# Recognizing a strand edge on ATP synthase subunit epsilon

A leucine stands on a strand near the N-terminus of F0F1 ATP synthase subunit epsilon from Bdellovibrionales, just past a loop containing proline and aspartate. This is the site addressed here by a nanobody (VHH). The structures are computed, as is every effect on binding, and none has been measured.

Target sequence: MQLSLISPDKLVFNNKAVSSIAVVSTEGCLQVLKGHAPLLTTLGKGALKFYDINKKAFSSYFVEGGYLEVSPQGNVLILAETLKD

Starting nanobody: QVQLVESGGGLVQAGGSLRLSCAVSGRTSSILPLGWFRQAPGKEREFVAGIINIVGSTYVADSAKGRFTISRDNAKNSVYLQMDSLKPEDTALYYCAAATNDEGVTLRDASNYAYWGQGTQVTVSS

Modelled complex:
């Protein structure tokens, strides 16, 4: 599964290989795994956590606002309005 | 691998408008972040505006916010800088630039850009 993370002034990464994504949506906590159905949702305040397959480690960011999209191909795009590591 | 050609510069009176164009060629031009920078004589290169091409999001420096707009035309592989309400302090050589890669790119950071055009001169007279 691939994740792209973008803020207003920064391309943090594009198509990073990840095995899990946890984030806070405006409707509650959300976890995205391989095979997740297509989705478009808005982001609230909270941690974005994901497992980086190549680094074999979790990474974490703080996100406030924006949206998350899961494509039909299973790729995940996060456009964060505010992003802190 | 990526080539950038700026055009549209010239002499304009204060309060006037210009539209700069950046023609982009190369295999990865549609996915790399692009930026406009400027450099006045005796000054350091300064960020003006940038675009994250893969999603089309844009960011404009505070000195140009409300006056300059960056946009793209993917069919023509071109990026534009619309400059309105020009001031004499906008006089500079304007460069289009493309990022080194698609990870860890902060649009305002010139060191994140590997490909640069030759620049187009903008002169704003009072």
């Amino acid at each position: 599964m691939q994740l792209s993370l973008i803020s207003p002034d920064k391309l943090v990464f594009n198509n990073k290989a990840v095995s899990s994504i946890a984030v806070v949506s405006t409707e509650g906590c959300l976890q995205v795994l391989k095979g997740h159905a297509p989705l478009l949702t808005t982001l609230g305040k909270g941690a974005l956590k994901f497992y980086d397959i190549n680094k074999k480690a979790f990474s974490s960011y703080f996100v406030e606002g924006g949206y998350l999209e899961v494509s039909p191909q299973g790729n995940v795009l996060i456009l964060a309005e505010t992003l802190k590591d | 691998q990526v080539q950038l050609v700026e055009s549209g510069g010239g002499l304009v009176q204060a309060g006037g408008s210009l539209r700069l164009s950046c023609a982009v060629s190369g295999r990865t031009s549609s996915i790399l972040p692009l930026g406009w920078f400027r450099q006045a004589p005796g000054k350091e290169r300064e960020f003006v505006a940038g675009i994250i091409n893969i999603v089309g999001s844009t960011y404009v420096a505070d000195s140009a916010k409300g006056r300059f707009t960056i946009s793209r035309d993917n069919a023509k592989n071109s990026v534009y800088l619309q400059m309105d309400s020009l001031k004499p302090e906008d006089t500079a050589l304007y460069y289009c630039a493309a990022a080194t890669n698609d990870e860890g790119v902060t649009l305002r950071d010139a060191s994140n850009y590997a490909y640069w055009g030759q620049g187009t001169q903008v002169t704003v007279s009072s």

Numbering runs sequentially along each chain, without an antibody numbering scheme. The leucine is target L11, and in the starting model the binder's P33 (CDR1) and I52 (CDR2) rest against it. Other CDR2 side chains cover target I6, L77 and L79, while CDR3 makes backbone hydrogen bonds to target D9, L11, V12 and N14.

Every swap is in the binder. Each candidate is built on and compared with the template, the best design up to that point.

## CDR2 and the flank of CDR3

The first candidate combines S57E with E103F, and the predicted effect is strongly negative. In the template, S57 of CDR2 grazes target I6, while E103 of CDR3 lies against target F13 and forms a salt bridge with K16. Phenylalanine cannot supply that bridge, and glutamate at 57 brings charge toward a nonpolar surface. Either could matter, but the candidate cannot be placed reliably on the target, so its contacts are unknown.

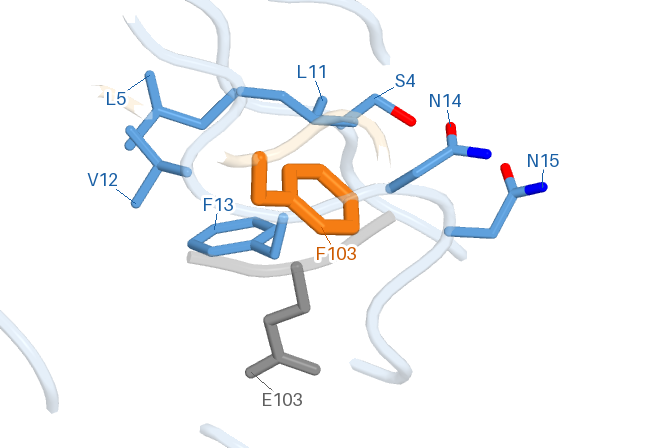
E103F overlaid on the template's pose near target V12, F13 and N14, with the old side chain gray, the new one orange and target residues blue. These views use one predicted model apiece and draw its polar contacts as dashes; the text follows the consensus of the predictions, so the two can differ.

Swapping N53L and V55A, both in CDR2, gives a better predicted binder. Position 53 has no steady target contact before or after. V55 sits against target I6, L77 and L79, whereas the smaller alanine only brushes I6 and L77. Binder I54 also loses its packing against I6 and N14, and the E103 salt bridge disappears. These thinner contacts do not explain the gain. Both swaps enter the template.

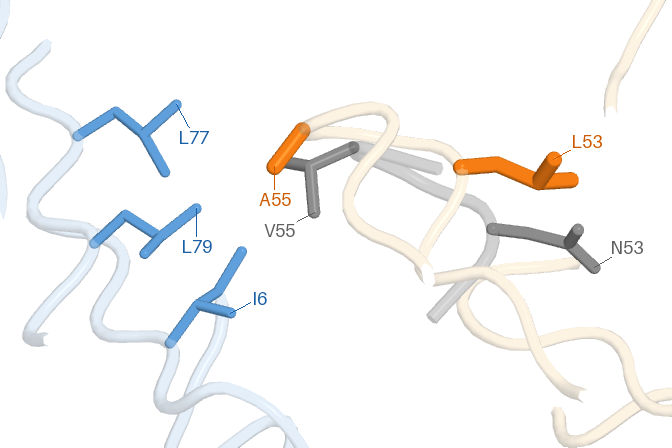
V55A and N53L, shown with target I6, L77 and L79.

## CDR3 along the strand edge

E103S with L107N is predicted to impair binding severely. E103 still leans on target F13 in the template, and L107 lies against target D9 while bonding to its backbone. Both replacements are polar and offer less nonpolar surface, which may weaken both ends of the CDR3 contact. No dependable pose emerges to confirm this.

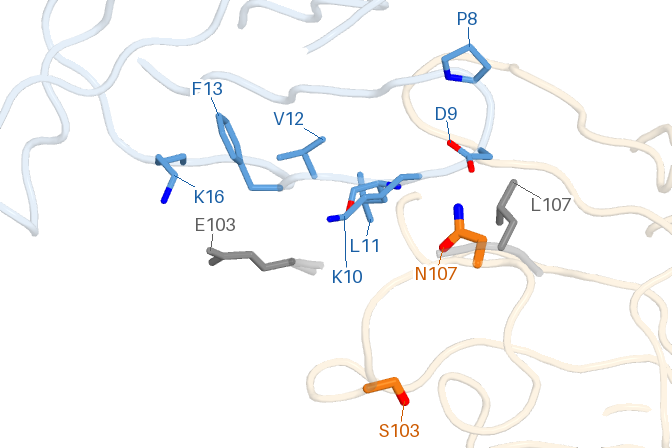
E103S and L107N overlaid on the template's pose, with target D9, F13 and K16.

The pair T58S and G104L brings a large predicted loss. T58 in CDR2 has only a glancing contact with target P8, but G104 hydrogen-bonds to the backbone of target L11 and V12. Leucine may be hard to accommodate where the main chains meet, although the binding mode is uncertain and T58S could contribute.

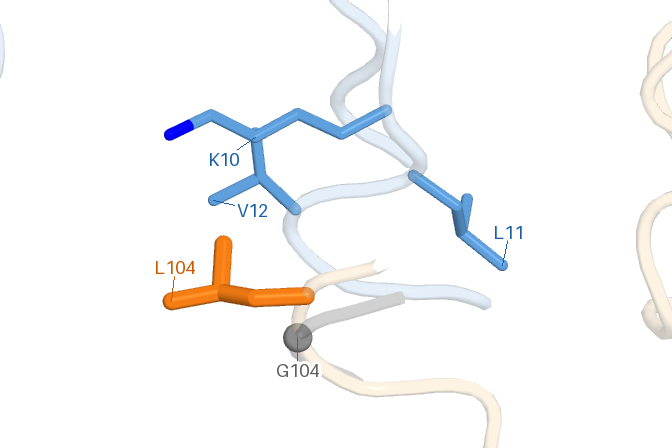
G104L beside target K10, L11 and V12.

With S57R and G104N, predicted binding is essentially unchanged. N104 keeps the backbone bonds to target L11 and V12, and it also rests against and hydrogen-bonds to target K10. R57 lies against target I6, which serine only skims, and binder A55 gains contact with L79. Position 104 can therefore hold a side chain, at least alongside R57. The added contacts bring no net benefit, and the template stays.

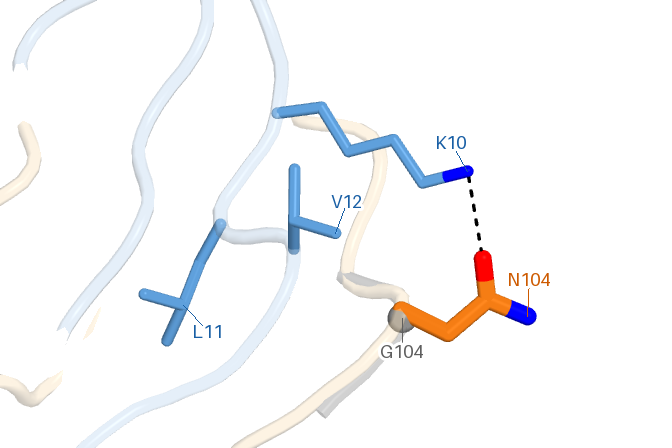
G104N with target K10, L11 and V12.

A candidate carrying V105D and L107Y is a far poorer predicted binder. In the template, V105 bonds to the backbone of target L11, and L107 to that of D9. Aspartate puts a charge near a hydrophobic residue, and tyrosine needs more room than leucine. Both are plausible costs, but the complex is too uncertain to distinguish them.

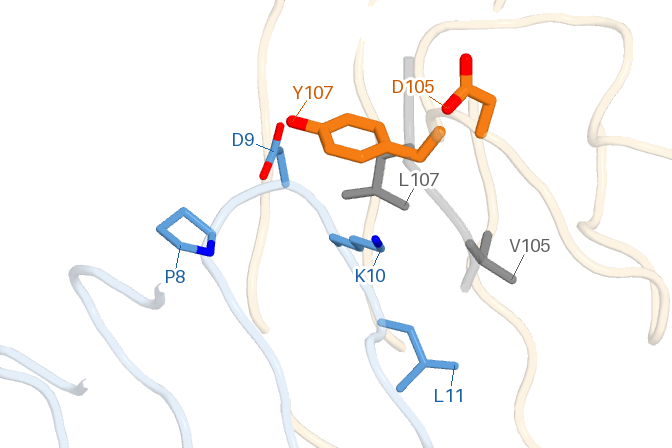
L107Y and V105D overlaid on the template's pose, near target D9, K10 and L11.

E103N and G104T together are predicted to destabilize the complex greatly. Asparagine shortens the side chain that meets target F13, and threonine branches right beside the main chain that pairs with target L11 and V12. That branch may fit less readily than glycine or asparagine, though no trustworthy pose is available to check.

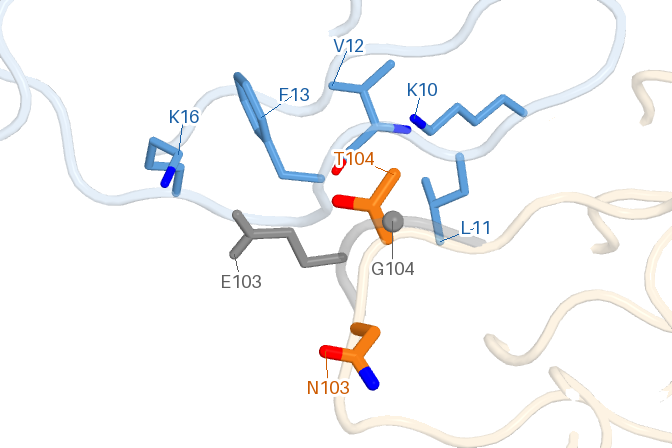
G104T and E103N overlaid on the template's pose, with target L11, V12 and F13.

For V105P plus L107M, the predicted effect is again strongly negative, and the binder's placement is unresolved. Proline lacks an amide hydrogen and restricts the main chain, so it could disturb the bond from position 105 to target L11. Methionine stays hydrophobic but changes the shape presented to target D9.

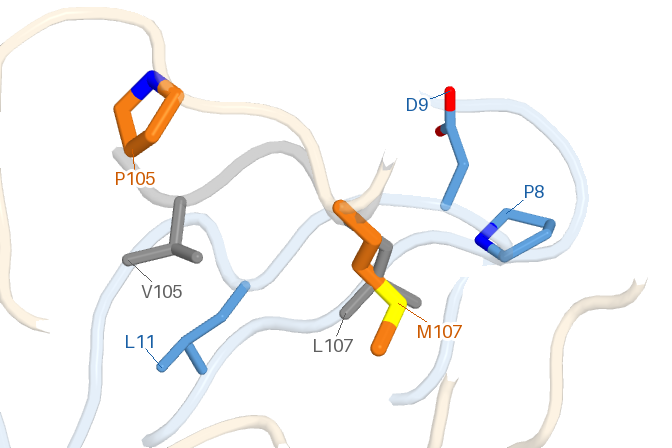
V105P and L107M overlaid on the template's pose, with target P8, D9 and L11.

## Around target I6, L11 and N14

Combining I52V with D102Q produces a large predicted loss. Binder I52 spans target I6 and L11, and D102 in CDR3 makes a backbone bond with target N14. Valine has less reach, while glutamine is longer than aspartate and uncharged. With no settled pose, the loss cannot be assigned to either.

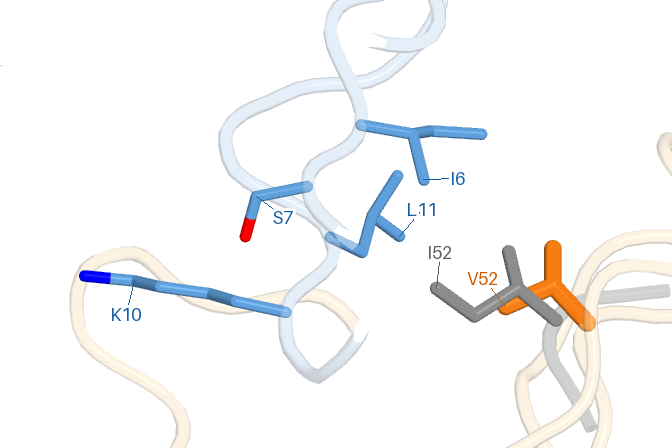
I52V overlaid on the template's pose, near target I6, K10 and L11.

N101K and D102I, adjacent in CDR3, are predicted to impair binding heavily. N101 only skims target L11, and D102 contacts N14 through its main chain. The pair turns a negative stretch positive and adds a branched hydrophobe, perhaps altering the loop's shape. The new arrangement cannot be modelled with confidence.

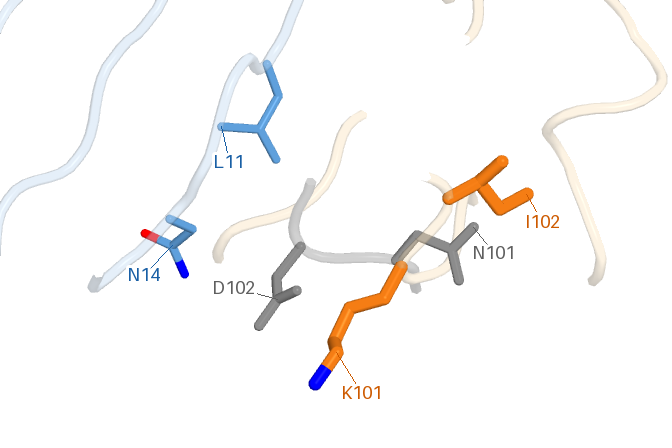
D102I and N101K overlaid on the template's pose, with target L11 and N14.

Y59L with D102S makes a poorer predicted binder. L59 in CDR2 rests on target D9 as tyrosine does, S102 retains the backbone bond to N14, and binder I54 regains its packing against target I6 and N14. The contacts leave the loss unexplained, but they show that this backbone bond does not require aspartate.

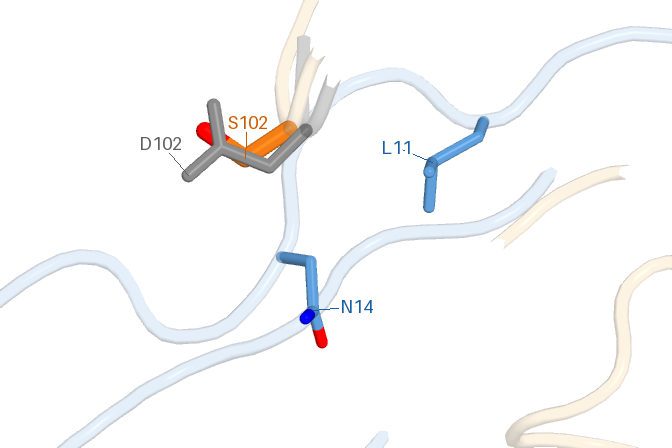
D102S next to target L11 and N14.

The predicted effect of I54V and E103A is strongly negative. In the template, I54 lightly touches target S4, I6 and N14, and E103 covers F13. Both swaps trim side chains and may leave these surfaces less covered, although the candidate has no reliable pose.

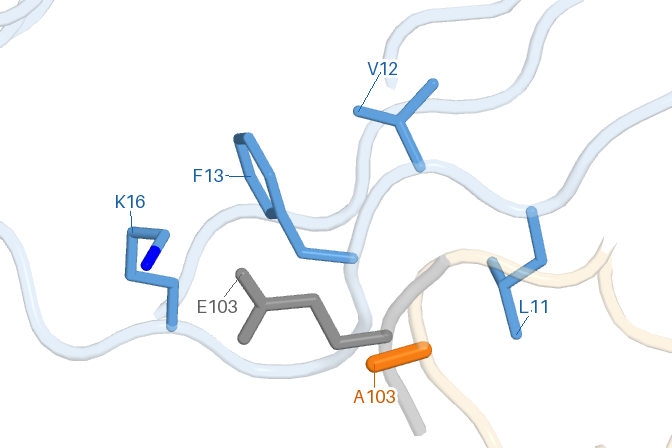
E103A with target V12, F13 and K16.

## The D9 loop and its neighbors

I54Q paired with L107H is predicted to destabilize the complex severely. Polar groups replace hydrocarbon both near target I6 and against target D9. Histidine could in principle hydrogen-bond to aspartate, but the placement is too doubtful to support such a contact.

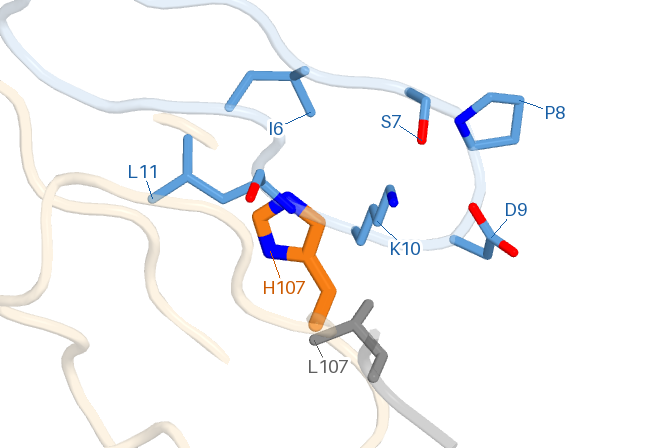
L107H beside target P8, D9 and K10.

A large predicted loss follows I52R and G104D. Arginine brings bulk and charge to the hydrophobic contact with target I6 and L11, a likely mismatch. Aspartate at 104 might be expected to attract target K10, which N104 reaches, yet no credible pose shows it doing so.

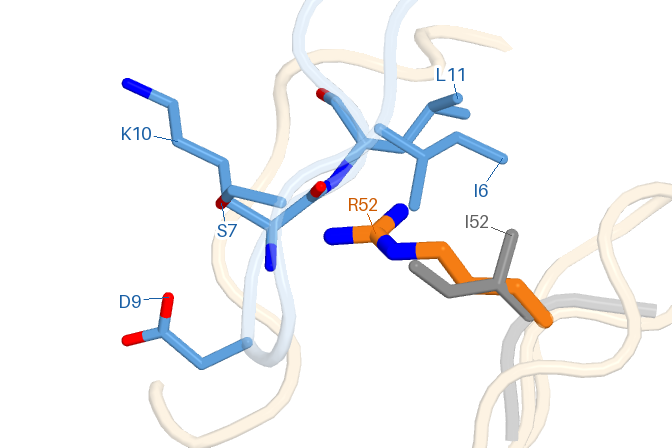
I52R overlaid on the template's pose, with target I6, K10 and L11.

E103K and L107F yield a much poorer predicted binder, with an uncertain binding mode. Lysine reverses the charge near target F13 and K16, and phenylalanine puts a rigid ring against D9. Every candidate that replaces E103 or L107 has fared badly, suggesting that both suit their places, though each was always changed alongside another residue.

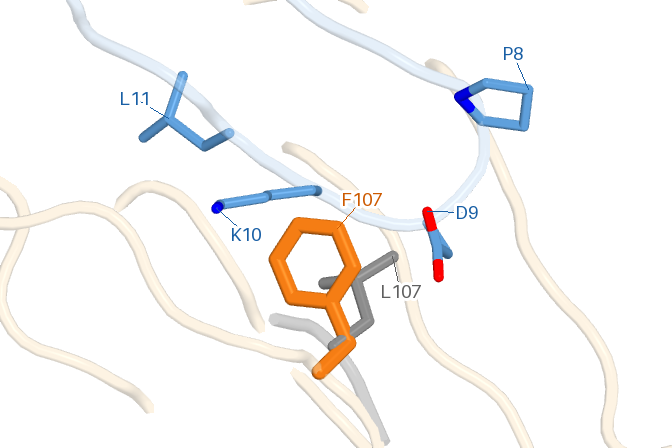
L107F overlaid on the template's pose, near target P8, D9 and K10.

P33V with T106R is predicted to improve binding greatly. V33 keeps proline's contact with target L11. T106 only grazes target D9 and K10, whereas R106 lies against K10 despite their like charges. Binder V105 now presses on L11, and I54 on target N14 and L77. Closer packing may outweigh the repulsion, but neither swap can be credited alone. This candidate becomes the template.

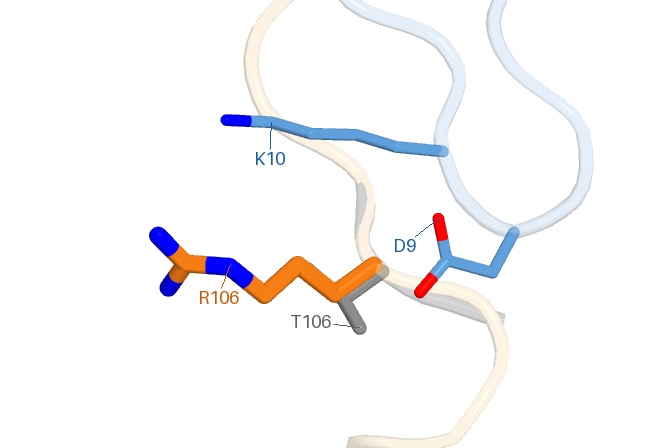
T106R with target D9 and K10.

On this template, I52V and R106D bring a predicted loss. V52 retains target I6 but no longer reaches L11, and binder I54 loses its packing against N14 and L77. D106 still rests on target K10, but now lies near the like-charged D9, exchanging one repulsion for another. Both candidates containing I52V lose ground, consistent with a need for isoleucine's reach, though neither isolates it.

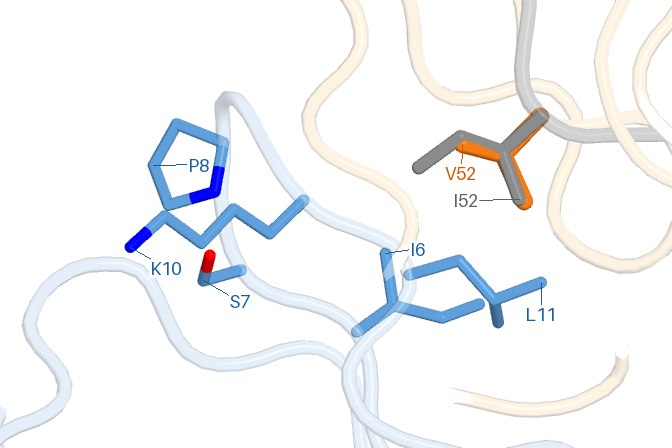
I52V near target I6, K10 and L11.

I52P together with S57A has a strongly negative predicted effect. Proline shortens the side chain spanning target I6 and L11 and constrains the CDR2 backbone, while alanine removes a hydroxyl at the margin of I6 and L79. Proline seems the likelier cause, but no firm pose supports that inference.

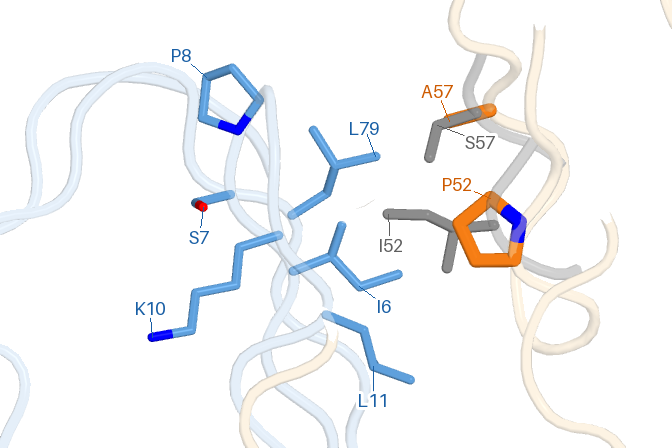
I52P and S57A overlaid on the template's pose, with target I6, L11 and L79.

## The interface as a whole

The best design carries P33V, N53L, V55A and T106R. It is a far better predicted binder than the starting nanobody, and its interface is modelled with confidence.

Final nanobody: QVQLVESGGGLVQAGGSLRLSCAVSGRTSSILVLGWFRQAPGKEREFVAGIILIAGSTYVADSAKGRFTISRDNAKNSVYLQMDSLKPEDTALYYCAAATNDEGVRLRDASNYAYWGQGTQVTVSS

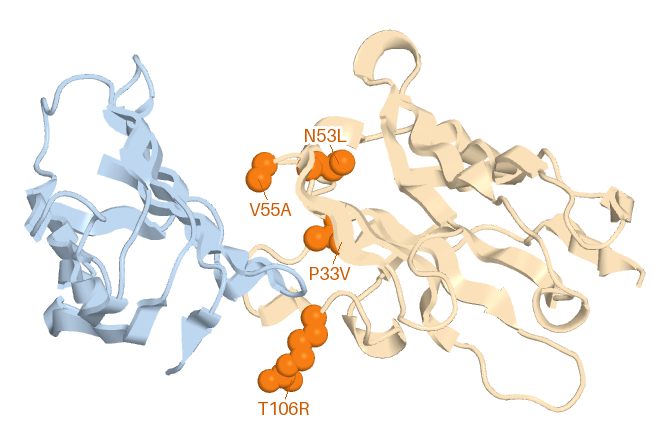
The final complex, with the target pale blue, the binder pale orange and side chains that differ from the start as orange spheres.

The predictions favor a binder that pairs with the target's backbone and surrounds target L11 with aliphatic side chains. Binder D102, G104, V105 and L107 supply the backbone bonds, while L32, V33, I52 and V105 enclose the leucine. Isoleucine suits position 52, where it also reaches target I6, and position 54, where it meets N14 and L77. A small alanine suffices at 55, in company with L53.

At one end of the strand, the predictions favor keeping binder D102 and E103, the latter against target F13. At the other, Y59 covers target P8 and D9, L107 lies against D9 and K10, R106 rests along K10, and R108 forms a salt bridge with D9. Position 104 favors glycine and tolerates asparagine alongside R57.

The changes to avoid are shorter or charged side chains at 52, proline or aspartate at 105, leucine, threonine or aspartate at 104, and replacement of D102, E103 or L107. Because every swap was made in a pair, these cautions are inferences, best supported where several different replacements share a predicted loss.